# Editing a nanobody against a Vibrio OmpR/PhoB-type domain

The target is an OmpR/PhoB-type domain-containing protein from Vibrio.

Target sequence: MNNVLQKARTTDSTIRIGELNYNPFSRELSNSEGSVSLEQRNLDILELLLENVGIPQTSEDIIERIWDSKFVSKNVISNRISSLRATLRDLDQTNDPNKTLITYPKKGYYLNPESVSILDIKKKRLRQEKRKRKI

Starting nanobody, numbered sequentially: EVKLVESGGGLVQPGGSLRLSCAASGSTDNINVMGWYRQTPGKQRDLVADILTIGRTDYGDSVKGRFTISRDNTKNTVYLQMNSLKPEDTAVYYCYGFSYDQTEYWGQGTQVTVSS

All structures and outcomes here come from comparing computed predictions, not from measurement.

## 1. L52P

Does L52P make the starting nanobody a poorer binder? No, it is predicted to bind far better. The starting design has no reliable placement, whereas the mutant settles with P52, in CDR2, against target Y104. Proline may stiffen the loop while offering its ring to the tyrosine. The edit is kept.

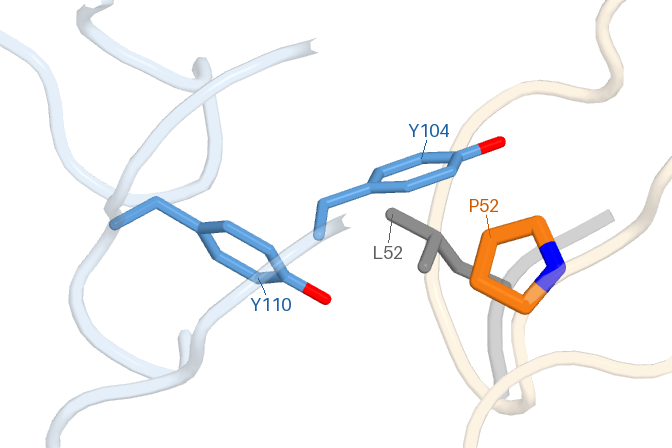
L52P near target Y104 and Y110, with the old side chain gray, the new one orange and target residues blue. Only one of the repeated predictions is pictured each time, with dashes for its possible hydrogen bonds; the description keeps to bonds found in a majority of the models.

## 2. R56L/D58N

With R56L/D58N, how would the binder fare against the best design so far? Better, by prediction. In CDR2, R56 only grazes target Y104, while L56 rests on target P56, a natural nonpolar pairing. N58 replaces a salt bridge to target K107 with a hydrogen bond and keeps the packing. Binder I54 also gains target Y110 and loses E114. Neither edit can be credited alone, and both carry forward.

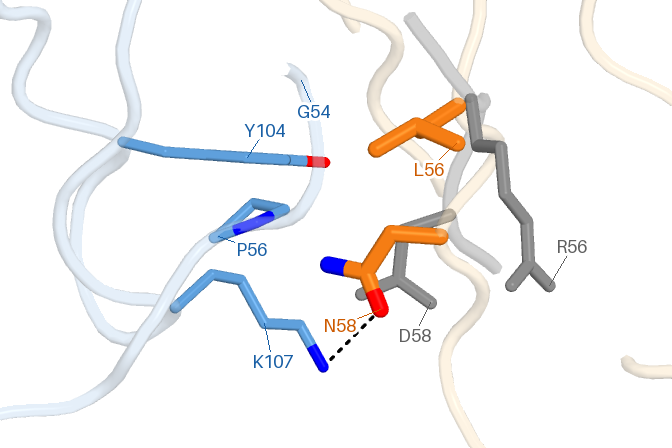
R56L/D58N with target G54, P56, Y104 and K107.

## 3. Y96L/D101I

Would the Y96L/D101I mutant bind less well than the best design so far? Yes, far less well in the model. These CDR3 residues start with only faint contacts, Y96 to target P105 and D101 to target N98, yet the mutant cannot be placed reliably. The contacts do not explain the loss, and both edits are dropped.

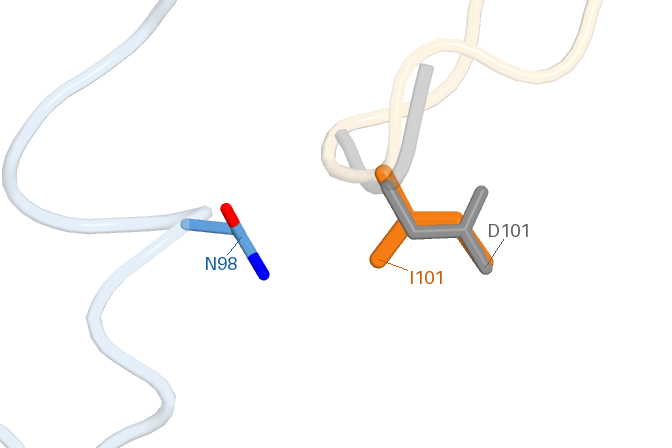
D101I beside target N98.

## 4. Y100R

Does Y100R make the binder less effective? Yes, predicted binding is far worse. Y100, in CDR3, lies against target N98, K99 and I102, and with arginine no dependable pose emerges. A flexible, charged chain probably cannot replace the broad ring.

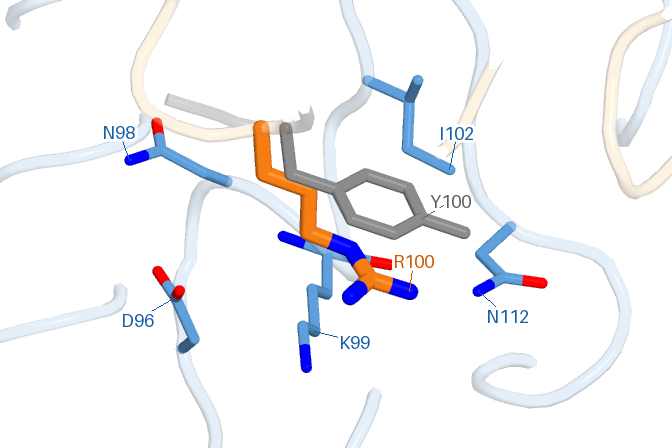
Y100R laid onto the earlier pose, near target N98, K99 and I102.

## 5. D101G

How would a binder carrying D101G fare? Likely far worse than the best design so far. Although D101 merely brushes target N98, glycine leaves the model unsure where the binder sits. Aspartate may help shape CDR3 or supply a useful charge, but its contacts do not settle the matter.

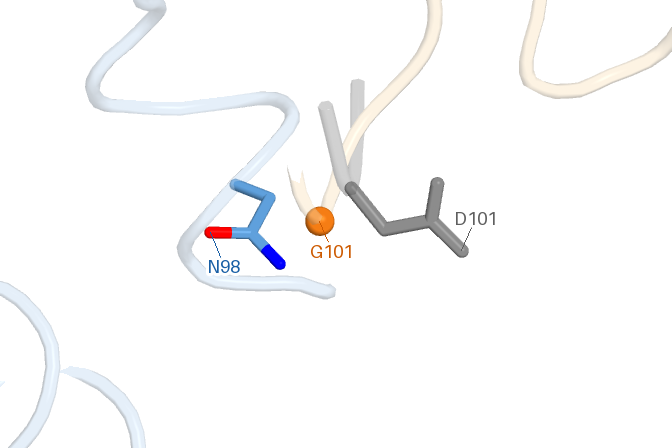
D101G laid onto the earlier pose, beside target N98.

## 6. D29G

Would the D29G mutant bind less well? No, it is expected to bind about as well. D29, in CDR1, makes a backbone hydrogen bond to target K99, and G29 retains it, so the side chain seems dispensable. With no gain, the edit is set aside.

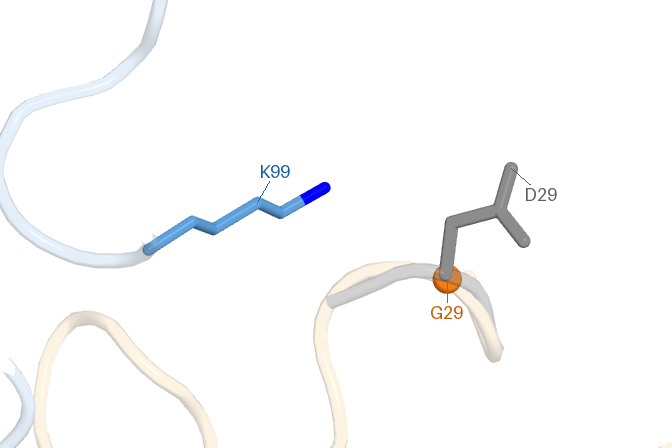
D29G beside target K99.

## 7. D29N/I54L

Does D29N/I54L weaken the binder? Yes, the prediction is far worse. N29 loses the backbone bond and only skims target K99. In CDR2, I54 nestles against target G54, Y110 and P113, while L54 meets E114 instead. Leucine's different branching may fit that patch poorly, though the edits are not tested separately.

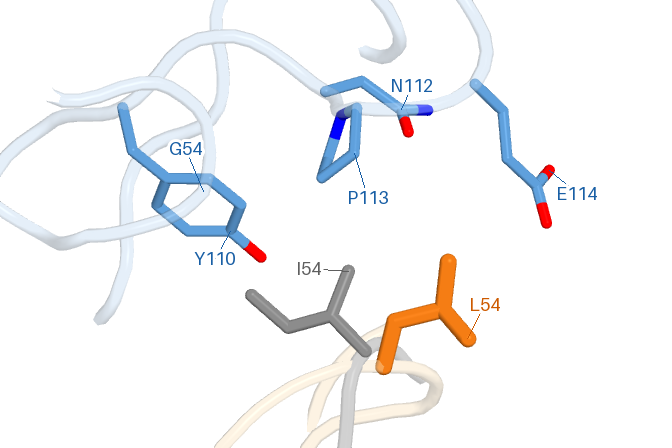
I54L among target G54, Y110, P113 and E114.

## 8. D29E

Were the binder to carry D29E, how would it compare? Likely on par with the best design so far, which stays. E29 gives up the backbone bond to target K99 for a glancing contact. That bond therefore seems to matter little, casting suspicion on I54L in the previous mutant.

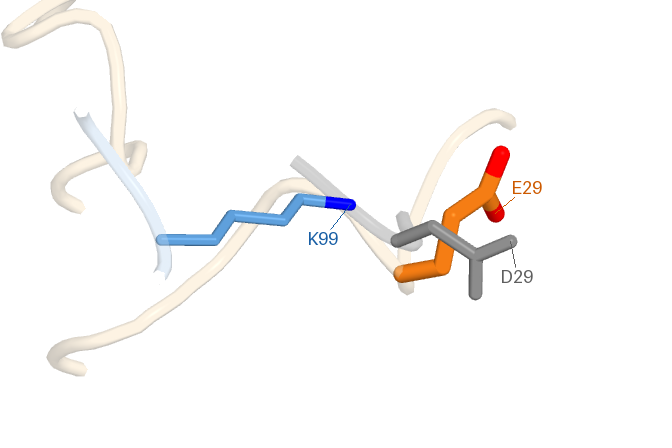
D29E beside target K99.

## 9. D29M/N58G

Would the D29M/N58G mutant bind less well? No, about as well in the model. M29 hardly reaches target K99. G58 loses asparagine's hydrogen bond and packing with target K107, and just brushes Y104. Neither lost interaction appears essential, unless the edits offset each other. Neither edit is kept.

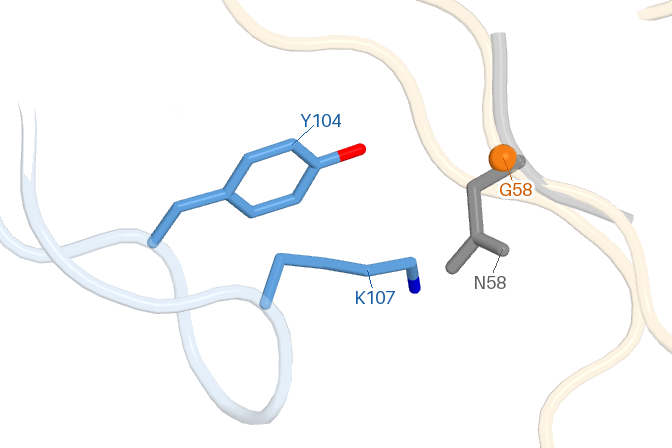
N58G near target Y104 and K107.

## 10. D50G

Does D50G render the binder less effective? Yes, far less by prediction. D50, in CDR2, both hydrogen-bonds to and presses against target Y104. Glycine has no side chain for either job, and the pose becomes uncertain, suggesting that this polar contact anchors the interface.

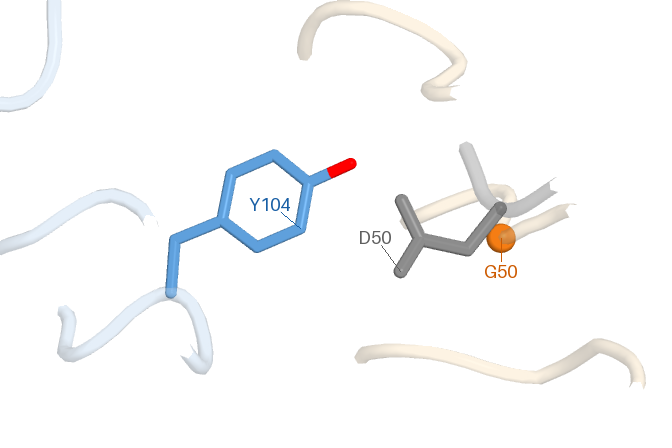
D50G beside target Y104.

## 11. N30S/I54Y

With N30S/I54Y, how would the binder fare? Likely far worse than the best design so far. In CDR1, the faint touch of N30 on target K99 gives way to no consistent contact. Y54 keeps target P113 but trades G54 and Y110 for N112 and E114. Both substitutes at binder position 54 thus leave Y110, hinting that isoleucine's shape matters, although neither is tested alone.

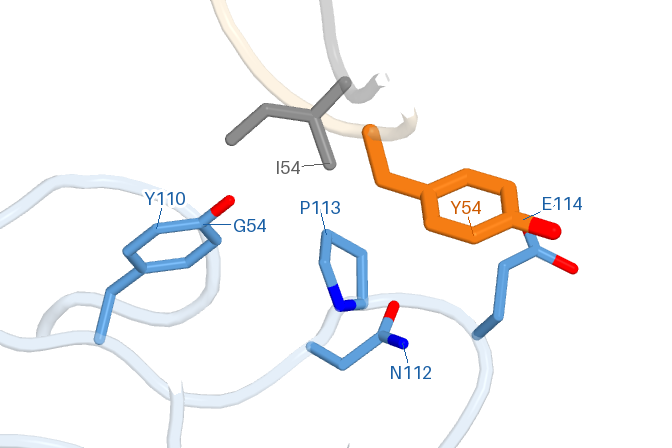
I54Y among target G54, Y110, N112, P113 and E114.

## 12. Y100L

Would the Y100L mutant bind less well? Yes, it is predicted to be far weaker. The model finds no trustworthy pose once leucine replaces the ring lying on target N98, K99 and I102. Nonpolar character alone is apparently not enough.

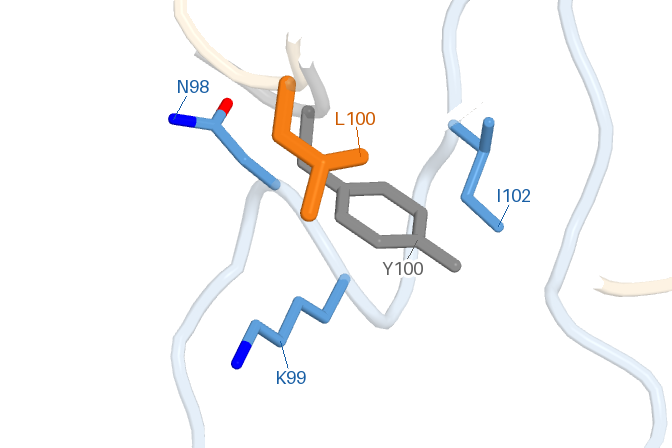
Y100L near target N98, K99 and I102.

## 13. F98I

Does F98I make the binder less effective? No, predicted binding is about equal. In CDR3, I98 covers target P105 as F98 does, so this spot seems not to need an aromatic ring. Binder Q102 gains a hydrogen bond to the backbone of target T103, without a net benefit, and F98 stays.

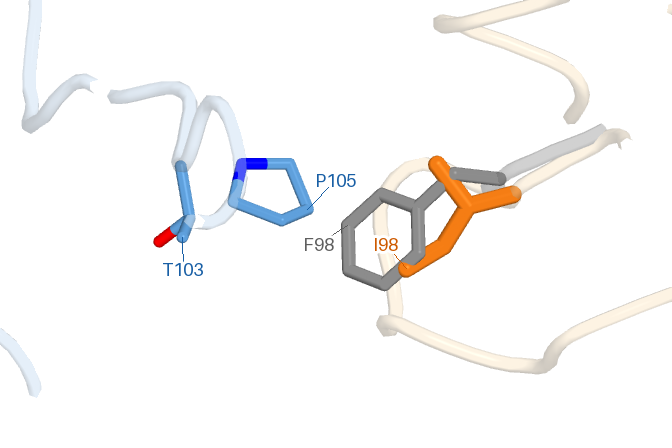
F98I near target T103 and P105.

## 14. D101E/Q102E

How would a binder carrying D101E/Q102E compare? Likely level with the best design so far. E102 keeps glutamine's packing on target T103 and adds a hydrogen bond to it, plus a salt bridge to target R85. E101, however, exchanges a light touch on target N98 for a place near the like-charged target D96. Attraction and repulsion may cancel, and the pair is not kept.

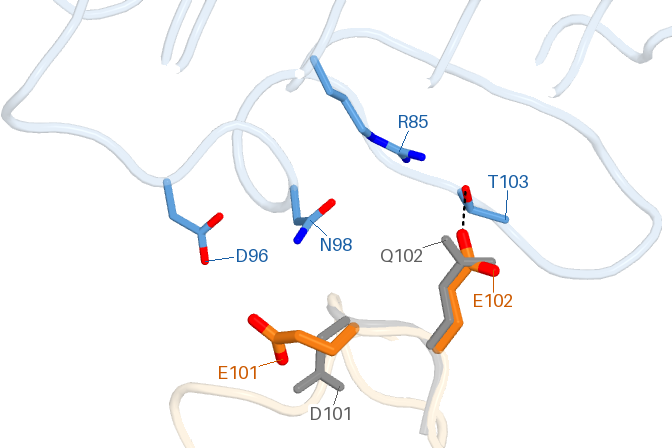
D101E/Q102E with target R85, D96, N98 and T103.

## 15. Y100H

Would the Y100H mutant bind less well? Yes, far less well in the model. Histidine offers a smaller, more polar ring in place of the tyrosine on target N98, K99 and I102, and the placement is again unreliable. Alongside arginine and leucine, this suggests a need for tyrosine's large ring, its hydroxyl, or both.

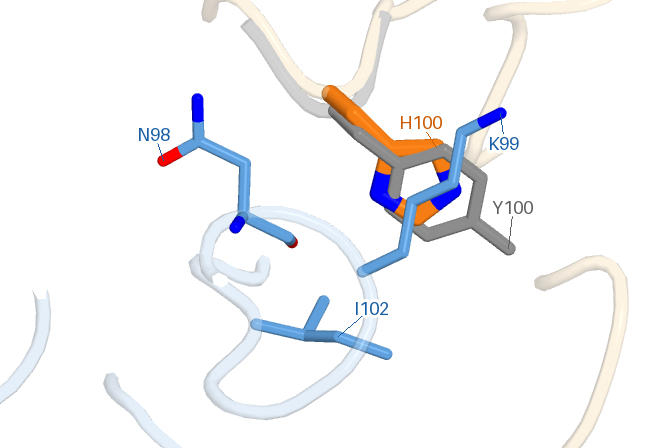
Y100H near target N98, K99 and I102.

## 16. V33I

Does V33I render the binder less effective? No, it is predicted to bind better. This CDR1 position sits against target Y104 both before and after. No new partner appears, but the extra carbon plausibly fills the space beside the ring more snugly. The edit is kept.

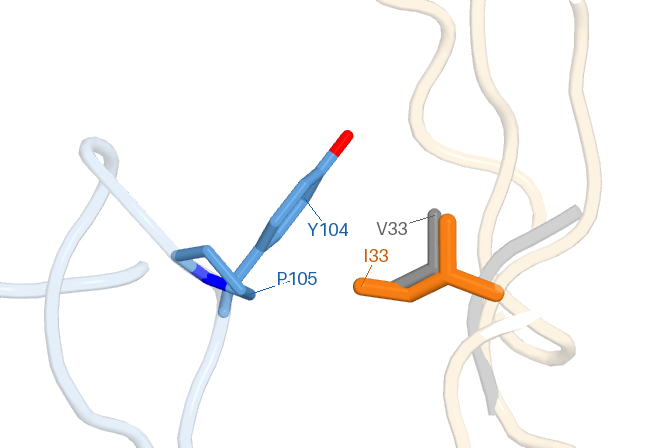
V33I near target Y104 and P105.

## The overall best design

The best design carries V33I/L52P/R56L/D58N. It has a confidently modelled interface and is predicted to bind far better than the start.

Final sequence: EVKLVESGGGLVQPGGSLRLSCAASGSTDNINIMGWYRQTPGKQRDLVADIPTIGLTNYGDSVKGRFTISRDNTKNTVYLQMNSLKPEDTAVYYCYGFSYDQTEYWGQGTQVTVSS

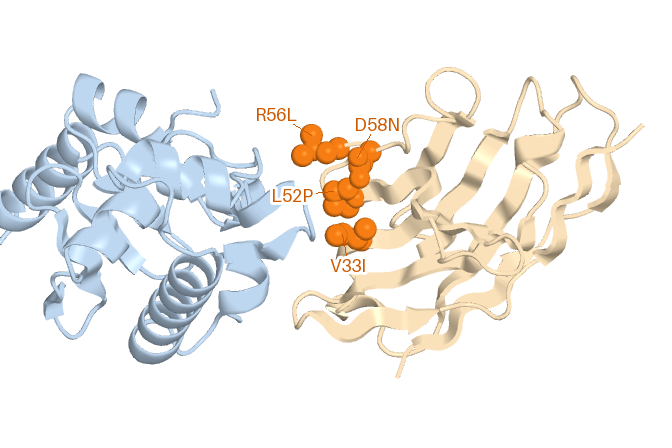
The final complex, with the target pale blue, the binder pale orange and side chains changed from the start as orange spheres.

## What does this target want from a binder?

The predictions favor surrounding target Y104, on a strand, with compact nonpolar side chains from binder I33 and P52 and a hydrogen bond from D50. They also favor tyrosine at binder position 100, against target N98, K99 and I102, and probably isoleucine at 54, against target Y110 and P113.

Nonpolar residues suit two other target prolines, with binder L56 on P56 and either phenylalanine or isoleucine at binder position 98 on P105. Binder N58 and Q102 meet target K107 and T103 but appear more adaptable, as does binder position 29.

The models argue against glycine at binder positions 50 or 101, and against arginine, leucine or histidine at 100. Leucine and tyrosine at 54 are also suspect. Despite its slight contact, binder position 101 seems safest left acidic, since only aspartate and glutamate appear there in designs that hold up.